The target is cytidylate kinase from an archaeon, an enzyme that transfers phosphate from ATP to CMP. The binder is a 64-residue miniprotein made of helices joined by loops.

Target sequence: MIKVCISGFTSSGKTTAADLVSQKLGIAHIHKSYKEYVENELEVAKFTDNASDEFVKAFDEEIKKQAAASGSCVLSTWLAPWFVEDATLRVWLYADIKIRSARWAKTYNIDLSEAEKLVLEKDQSEIKSIKRIYGIDLNDRSIFDMVINTGKIPPQECAEIICLAAKASEK
Starting binder sequence: QSEESKRLFRLAIKYFFGEDVDEVDIKNALKIYIKILKYLLKNGPPEYREEIRKELEIVEKILQ

The predicted pose of the binder on its target:
């Protein structure tokens, strides 16, 4: 049984990597986002800042339920590394802020300076929310098995090394 | 064959030498790399075994 947790800051590439891992291993991809609850995805930081503790906990409990109900799976949510106790592999995806901002600018068709502002706001909102509700420090990478720089390693190779590490770590 | 084995080693080295990330735990990264090398020894093409064994020996010495 393989359970891979992929996390990272905004536009680090976690959803893309998880999709490719899911495809390569033939396993379920579990993903949820606060974007589902906003009409303007560029304002998701405001939603994060104002979400009740009860909402956040219910959101995360649903992710835990989906992970427990799935056999092998890959998760691309911020907190799966902390909540999926039987994870085979915990991966953090890193990319420089300039790279993540360029990705965000392209996705939402906005200029680079505005994208950088929004990326930082989204990351800061998540860091504050998660620290307040769970006491978890998103900047503490000690629980992760791997940190991969997606600014240097293309998506296919990133997924390939994750799949290889997951197979090597199975059981 | 030796080219595929070198490609897999290059992927693992790229991960291991991702020096732009100060938060990388070298010990955790080396432990995963050792698992990958052992997996490839057992499950990879036999013609790459000597190259993989040499790399595994080096990495295990780094961990002690």
């Amino acid at each position: 049984m393989i359970k891979v947790c992929i996390s990272g800051f905004t536009s680090s590439g976690k959803t893309t990597a998880a999709d490719l891992v899911s495809q390569k291993l033939g396993i379920a991809h579990i993903h949820k986002s606060y974007k589902e609850y906003v009409e303007n995805e560029l304002e998701v930081a405001k939603f994060t800042d104002n979400a009740s503790d009860e909402f956040v906990k219910a959101f995360d409990e649903e992710i835990k339920k989906q992970a427990a109900a799935s056999g092998s799976c890959v998760l691309s949510t911020w907190l799966a590394p902390w909540f999926v106790e039987d994870a085979t592999l915990r991966v953090w995806l890193y990319a420089d802020i300039k790279i993540r901002s360029a990705r965000w600018a392209k996705t939402y068709n906005i200029d680079l300076s505005e994208a950088e502002k929004l990326v930082l706001e989204k990351d800061q909102s998540e860091i504050k929310s998660i620290k307040r509700i769970y006491g978890i420090d998103l900047n503490d990478r000690s629980i992760f098995d791997m940190v991969i720089n997606t600014g240097k390693i293309p998506p296919q190779e990133c997924a390939e090394i994750i799949c290889l590490a997951a197979k090597a770590s199975e059981k | 064959q030796s080219e595929e084995s070198k490609r897999l080693f290059r992927l693992a080295i790229k991960y291991f030498f991702g020096e732009d990330v100060d938060e990388v735990d070298i010990k955790n990264a080396l432990k995963i790399y050792i698992k990958i090398l052992k997996y490839l020894l057992k499950n990879g093409p036999p013609e790459y075994r000597e190259e993989i064994r040499k790399e595994l020996e080096i990495v295990e010495k780094i961990l002690q």

The structures and outcomes here are all computed by a prediction model, not measured at the bench, so whether any of these designs really binds is unknown.

In the starting model, the binder's first two helices lie against the target's last helix and a neighbouring strand. From helix 1, binder Arg7 and Lys14 form salt bridges with target Glu160 and Glu157, Leu11 packs between them and against Ile161, and Tyr15 covers Met146 to Ile148. From helix 2, Asn28 hydrogen-bonds to the backbone of target Phe144, Ile32 rests on Asp145 and Met146, and Ile36, Tyr39 and Leu40 line up along Leu164 and its neighbours. The loop between these helices adds Asp20 and Val24. This design is the first parent; each step changes the current parent, and a mutation is kept only if the prediction improves.

## Step 1: Ile32 to Asn, Lys35 to His

What effect on binding should we expect when helix 2 takes both mutations, Ile32 to Asn and Lys35 to His?

Result: Binding is expected to diminish greatly, so the parent stays. In the parent, Ile32 packs against target Asp145 and Met146, while Lys35 lies along Ser169. The model finds no placement of the double mutant it trusts, so there are no new contacts to read. Nor can the damage be assigned to either mutation.

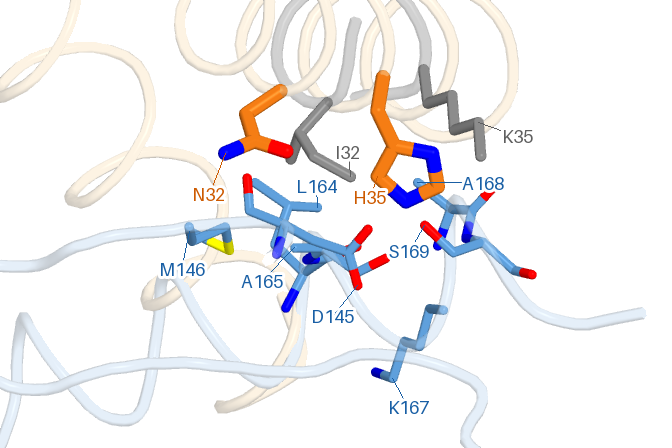
Ile32 to Asn and Lys35 to His, laid onto the parent's pose, with old side chains in gray, new ones in orange and target residues, including Asp145, Met146 and Ser169, in blue. The close-ups each come from a single predicted structure, whose polar contacts are dashed; only those that persist from model to model count as bonds in the text.

## Step 2: Asp22 to Glu, Ile32 to Thr

Should we worry that Asp22 to Glu, in the loop, and Ile32 to Thr, in helix 2, might wreck binding?

Result: No, together they are predicted to enhance it, and this design becomes the parent. Residue 22 has no lasting contact with the target before or after. At 32, the packing on target Asp145 and Met146 gives way to a side-chain hydrogen bond to the backbone of Asp145. That polar contact may make up for the lost greasy one, though the two mutations are not tested apart.

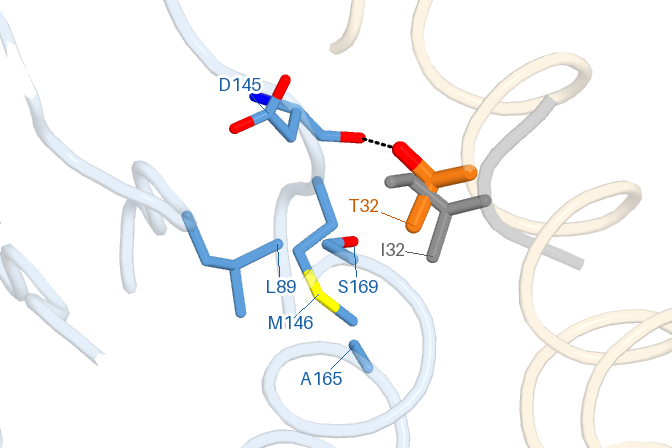
Ile32 to Thr beside target residues Asp145 and Met146.

## Step 3: Ile36 to Trp

A colleague thinks that Ile36 to Trp, in helix 2, makes the binder bind more poorly than the parent. Is that true?

Result: Yes, your colleague is right as far as the model goes, and the predicted loss is large. The parent is kept. Ile36 sits against target Leu164 and Ala165, and with Trp the model no longer settles on a trustworthy pose. The likely reason is size: Trp is far bulkier than Ile and may not fit between the helices.

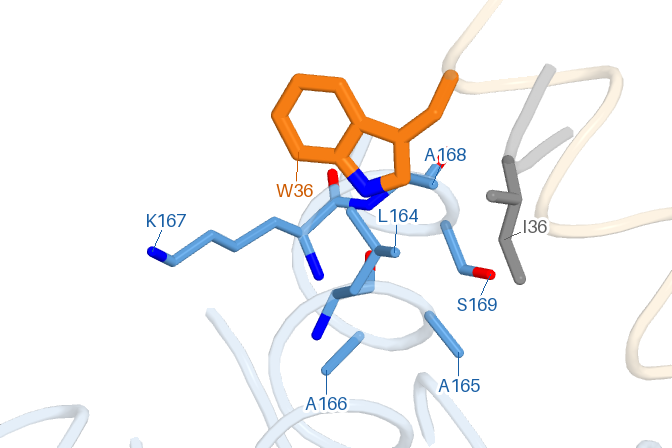
Ile36 to Trp, laid onto the parent's pose, near target residues Leu164, Ala165 and Ala168.

## Step 4: Leu40 to Val

What is the expected effect of Leu40 to Val, further along helix 2?

Result: It is expected to diminish binding, and the parent stays. Leu40 only grazes target Leu164, and so does Val, so the listed contacts do not explain the drop. Val is the smaller side chain, and it may simply cover less of the nonpolar surface.

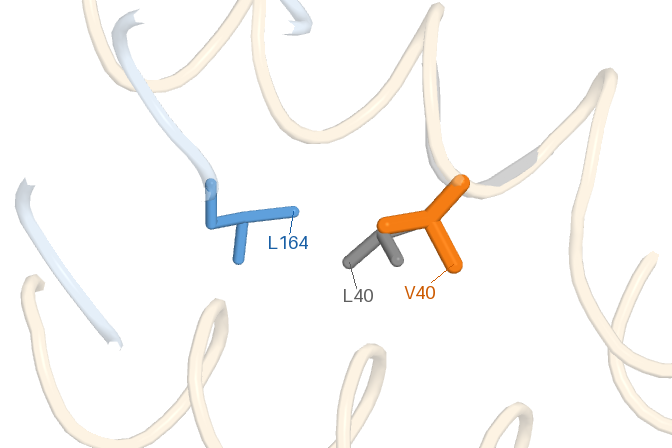
Leu40 to Val beside target residue Leu164.

## Step 5: Asp25 to Tyr

Might Asp25 to Tyr, at the end of the loop, wreck binding?

Result: Binding is predicted to worsen, so the mutation is dropped. Asp25 makes only a light contact with target Ser142. Tyr reaches Val147 instead, and binder Phe17 joins it there, but the whole binder shifts in its pose. More contact with Val147 comes with a poorer prediction, and the contacts alone do not say why.

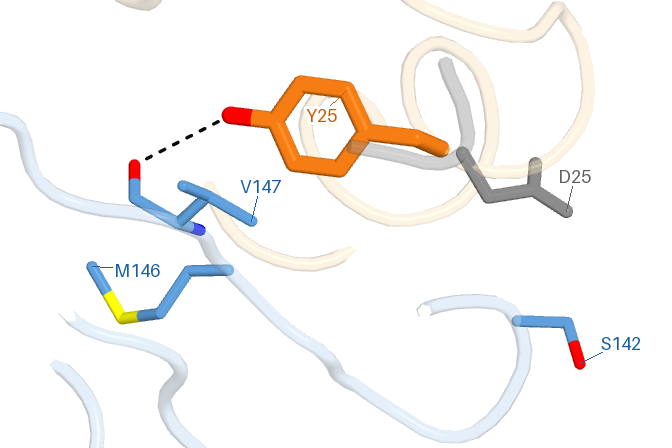
Asp25 to Tyr near target residues Ser142, Met146 and Val147.

## Step 6: Gly18 to Ile

Is it true, as a colleague suspects, that Gly18 to Ile, at the end of helix 1, binds more poorly than the parent?

Result: No, it is predicted to bind more strongly, and it becomes the parent. Gly18 has no side chain to offer and no steady contact with the target. Ile packs against target Ile153, so the gain probably comes from pairing one nonpolar side chain with another.

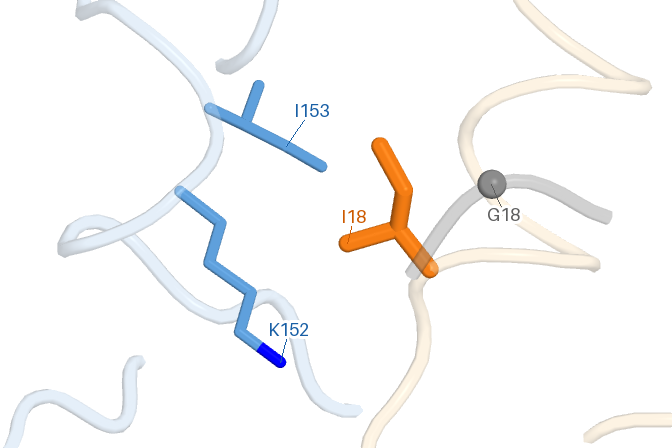
Gly18 to Ile beside target residues Lys152 and Ile153.

## Step 7: Asp25 to Val

What should we expect of Asp25 to Val, a second mutation at this loop position?

Result: Weaker binding is expected, and the parent is kept. Val does find contacts, with target Arg141 and Val147. Elsewhere, however, binder Glu23 loses its salt bridge with Arg141 and its packing on Tyr94, and Val24 comes away from Val147. The new nonpolar contact probably does not repay the lost charge pairing.

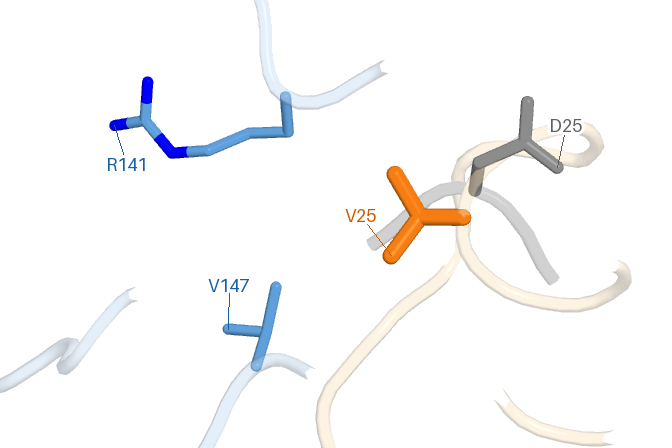
Asp25 to Val beside target residues Arg141 and Val147.

## Step 8: Asn28 to Tyr

Should we worry about Asn28 to Tyr, near the start of helix 2?

Result: Yes, binding is predicted to worsen greatly, and the parent stays. The Asn28 side chain hydrogen-bonds to the backbone of target Ser142 and Phe144. Tyr packs on Ser142 but makes neither hydrogen bond. Asn is small and polar, and the bulkier ring is probably a poor substitute where the target offers bare backbone.

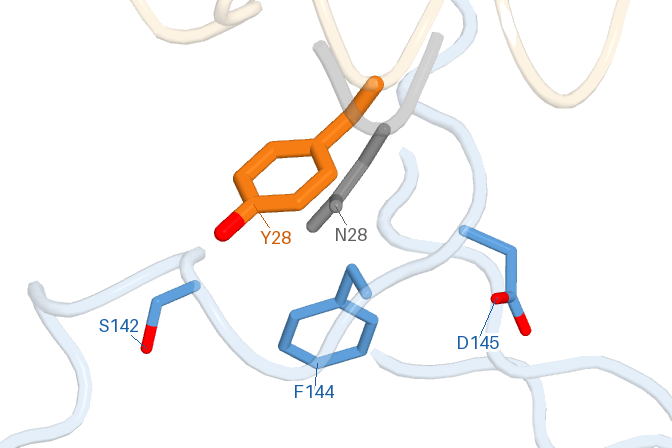
Asn28 to Tyr near target residues Ser142, Phe144 and Asp145.

## Step 9: Leu11 to Phe, Glu23 to Gly

A colleague expects the pair Leu11 to Phe, in helix 1, and Glu23 to Gly, in the loop, to bind more poorly than the parent. Is that so?

Result: No, binding is predicted to be comparable, and the parent is kept. Phe11 still packs on target Glu157 and Ile161 but leaves Glu160. Gly23 gives up the salt bridge with Arg141 and the packing on Tyr94, yet its backbone now hydrogen-bonds with Arg141 and Ser142. Nearby, binder Glu19 gains a hydrogen bond to Asn149, Val21 packs on Tyr94, and the Glu22 backbone bonds to Arg141. These gains may offset the losses.

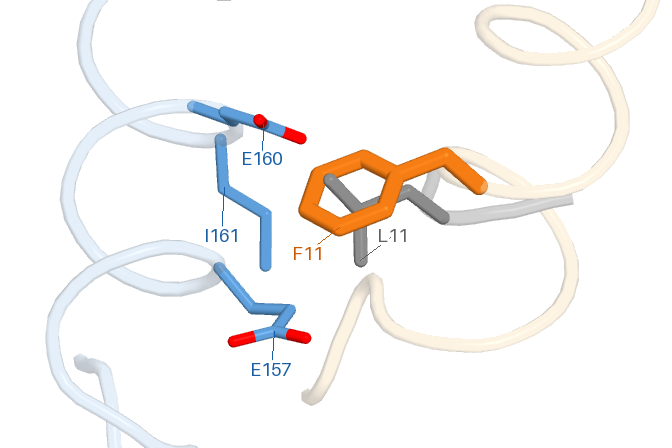
Leu11 to Phe beside target residues Glu157, Glu160 and Ile161.

## Step 10: Glu23 to Leu, Leu40 to Tyr

What is the expected effect of combining Glu23 to Leu, in the loop, with Leu40 to Tyr, in helix 2?

Result: A large loss of binding is expected, and the parent stays. Leu23 replaces a side chain that pairs with target Arg141 and packs on Tyr94, and it holds no steady contact itself. Tyr40 likewise loses the packing on Leu164. Binder Glu19 gains a salt bridge with Lys152, which evidently is not enough. Leu cannot pair with Arg141 as a charged Glu can, but the share owed to each mutation is unknown.

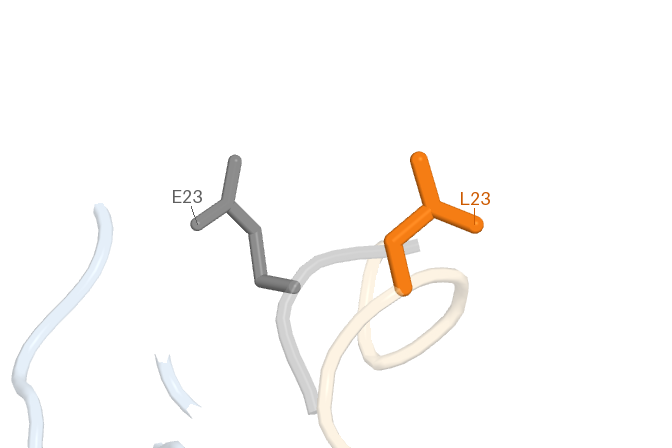
Glu23 to Leu, with the parent laid onto the new pose; no target residue lies close enough to be drawn.

## Step 11: Ala29 to Met, Lys35 to Pro

Could Ala29 to Met and Lys35 to Pro, both in helix 2, wreck binding?

Result: Yes, the model predicts a large loss, and the parent is kept. Ala29 has only a slight contact with target Asp145, while Lys35 lies against Ala168 and Ser169. The double mutant has no pose the model trusts. Proline is generally a poor fit inside a helix, which may matter here, but the pair does not show which mutation is to blame.

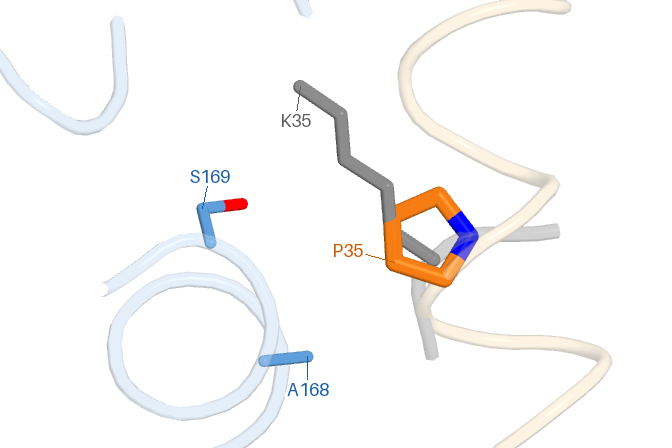
Lys35 to Pro near target residues Ala168 and Ser169.

## Step 12: Ile18 to Ala

A colleague thinks that trimming Ile18 to Ala, in helix 1, gives a poorer binder than the parent. Is that right?

Result: No, binding is predicted to be comparable, so the parent stays. Ile18 packs on target Ile153. Ala still does, touching Lys152 as well, and binder Thr32 now packs on Met146. A small nonpolar side chain seems to be enough here.

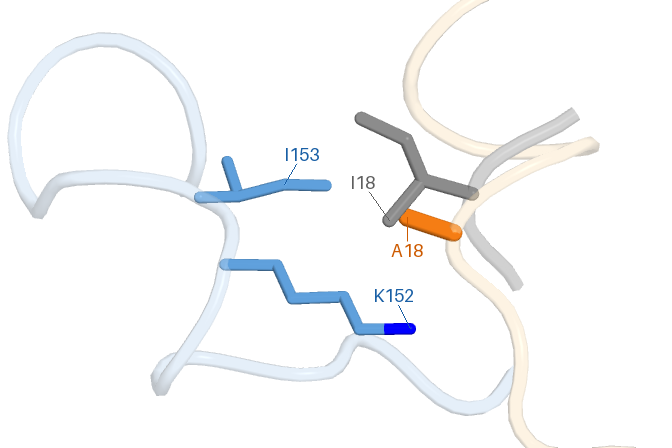
Ile18 to Ala beside target residues Lys152 and Ile153.

## Step 13: Ala12 to Glu, Tyr39 to Ile

What should we expect from Ala12 to Glu, in helix 1, together with Tyr39 to Ile, in helix 2?

Result: Binding is expected to diminish greatly, and the parent is kept. Ala12 lies just within reach of target Leu164, and Tyr39 packs broadly on Leu164, Lys167 and Ala168. No reliable pose survives the change. A charged Glu facing nonpolar Leu164 is one plausible problem, but losing the Tyr ring may count as much.

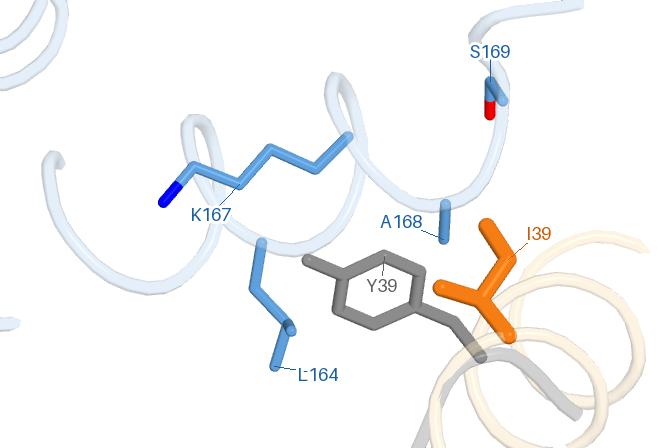
Tyr39 to Ile, laid onto the parent's pose, near target residues Leu164, Lys167 and Ala168.

## Step 14: Glu19 to Gln, Ile36 to Met

Should we worry about Glu19 to Gln, at the end of helix 1, and Ile36 to Met, in helix 2?

Result: No, the pair is predicted to enhance binding, and it becomes the parent. Glu19 packs on target Val147, whereas Gln19 hydrogen-bonds to that residue's backbone. Met36 keeps the packing on Leu164 and Ala165, and binder Thr32 gains contact with Met146. The new hydrogen bond may help, but the pair leaves the credit shared.

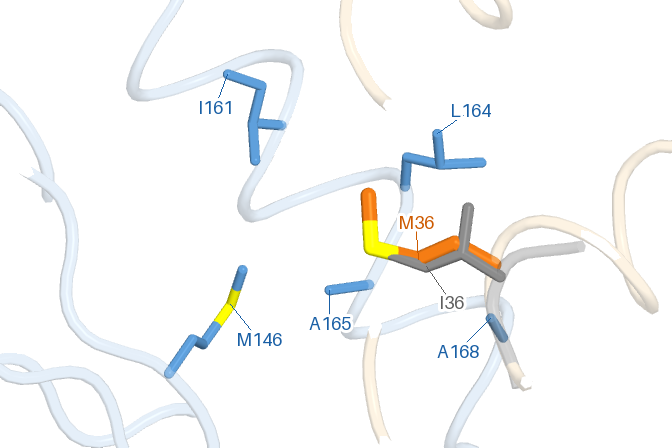
Ile36 to Met near target residues Met146, Leu164 and Ala165.

## Step 15: Glu22 to Lys

Does Glu22 to Lys, in the loop, bind more poorly than the parent, as a colleague believes?

Result: No, binding is predicted to be comparable, and the parent stays. Neither side chain holds a steady contact with the target, though binder Asp25 now packs on Ser142. With so little contact at 22, even a reversed charge seems to matter little.

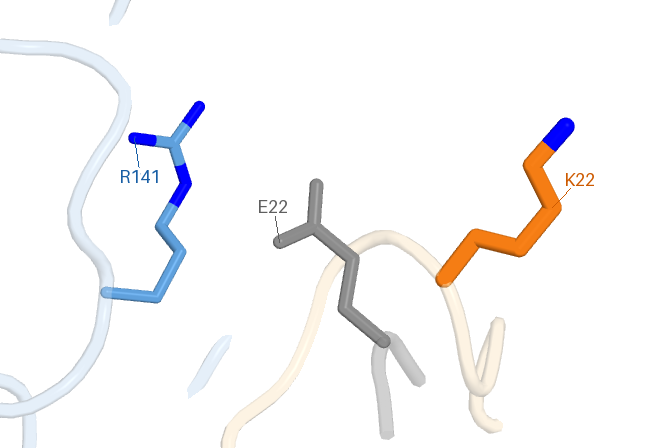
Glu22 to Lys near target residue Arg141.

## Step 16: Gln19 to Glu, Asp25 to Met

What is the expected effect of returning Gln19 to Glu while changing Asp25 to Met in the loop?

Result: Weaker binding is expected, and the parent is kept. Glu19 loses the hydrogen bond to the backbone of target Val147 and finds no steady contact. Met25 packs on Arg141, Phe144, Met146 and Val147, far more than Asp25 touches. That extra packing evidently does not rescue the design, though the pair cannot separate the two effects.

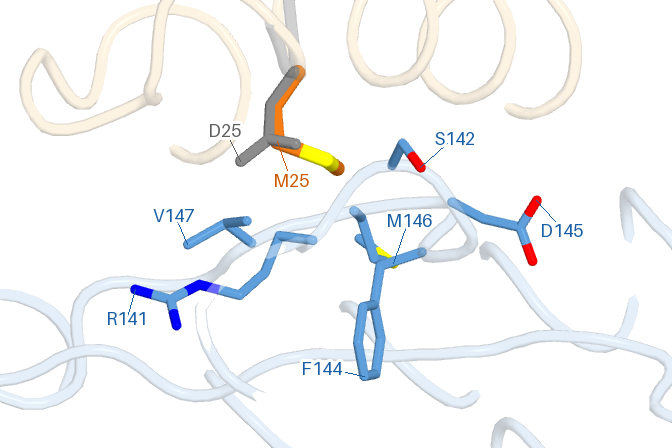
Asp25 to Met near target residues Arg141, Phe144, Met146 and Val147.

## Step 17: Ala29 to Gln

Might Ala29 to Gln, in helix 2, wreck binding?

Result: No, it is predicted to enhance binding, and it becomes the parent. Ala29 barely reaches target Asp145. Gln29 packs on Met146 and Val147 and hydrogen-bonds to the backbone of Val147. Binder Gln19 also packs on Ile148, and Val21 on Tyr94 and Val147. A longer, polar side chain probably helps because it can do both jobs at once.

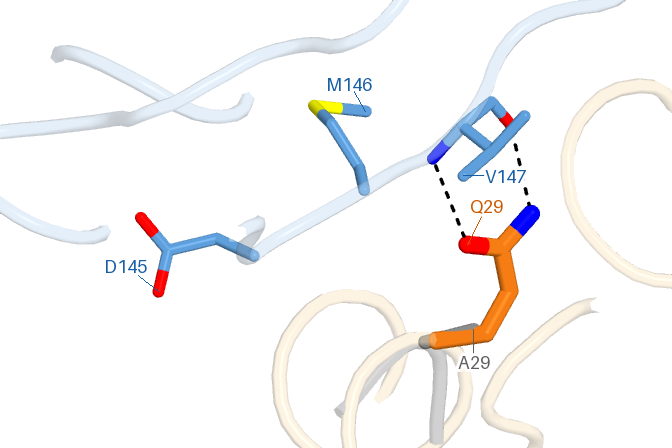
Ala29 to Gln beside target residues Asp145, Met146 and Val147.

## Step 18: Gln29 to Leu, Leu40 to Ala

A colleague thinks that Gln29 to Leu with Leu40 to Ala, both in helix 2, binds more poorly than the parent. Is that true?

Result: Yes, the model agrees, and the predicted loss is large. The parent stays. Leu29 has no hydrogen bond to Val147 and barely touches Asp145, while Ala40 loses its hold on Leu164. Binder Leu11 and Gln19 also lose packing, although Lys14 now packs on Glu157. Leu cannot hydrogen-bond through its side chain as Gln does, but both mutations may contribute.

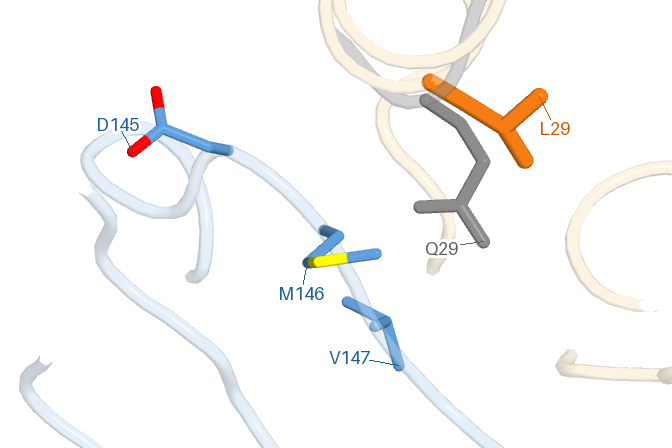
Gln29 to Leu near target residues Asp145, Met146 and Val147.

## The overall best

The design from step 17 is the overall best, and it is predicted to be far better than the start. It carries Ile18, Gln19, Glu22, Gln29, Thr32 and Met36.

Final binder sequence: QSEESKRLFRLAIKYFFIQDVEEVDIKNQLKTYIKMLKYLLKNGPPEYREEIRKELEIVEKILQ

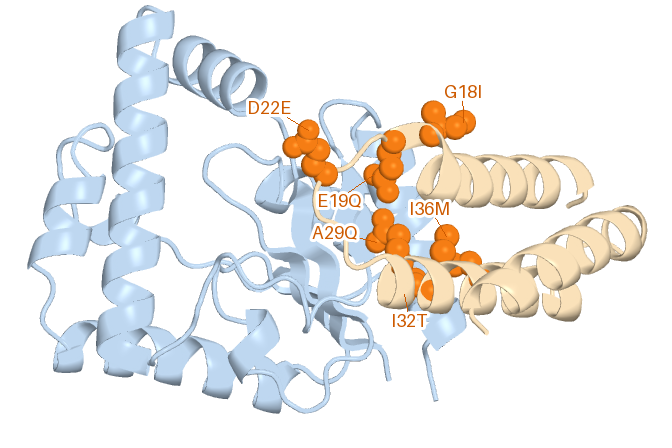
The whole final complex, with the target in pale blue, the binder in pale orange and the side chains that differ from the start as orange spheres.

## What this target wants from a binder

The predictions favor a binder that treats the site as two surfaces. Against the target's last helix, nonpolar side chains suit Leu164 and Ala165. Leu is preferred at 40, where Val alone does worse, and Met or Ile is accepted at 36, where Trp is not. Tyr39 covers the same helix, though its replacement is tested only alongside another mutation. Arg7 and Lys14 pair with the target's Glu160 and Glu157 and are never varied, so their value is inferred from charge.

Along the strand and loop from Ser142 to Asn149, the predictions favor side chains that hydrogen-bond to exposed backbone. Asn28 and Gln29 have the clearest support. Gln19 and Thr32 fit the pattern, but their evidence comes from paired mutations. At 18, a nonpolar side chain, Ile or Ala, is enough to meet Ile153.

What to avoid follows from the same results: a bulky ring at 28 or 36, and nonpolar replacements for Asp25, which fare worse even when they add contact. Position 35 remains uncertain, since both of its mutations sit in failed pairs, while position 22 appears free to vary.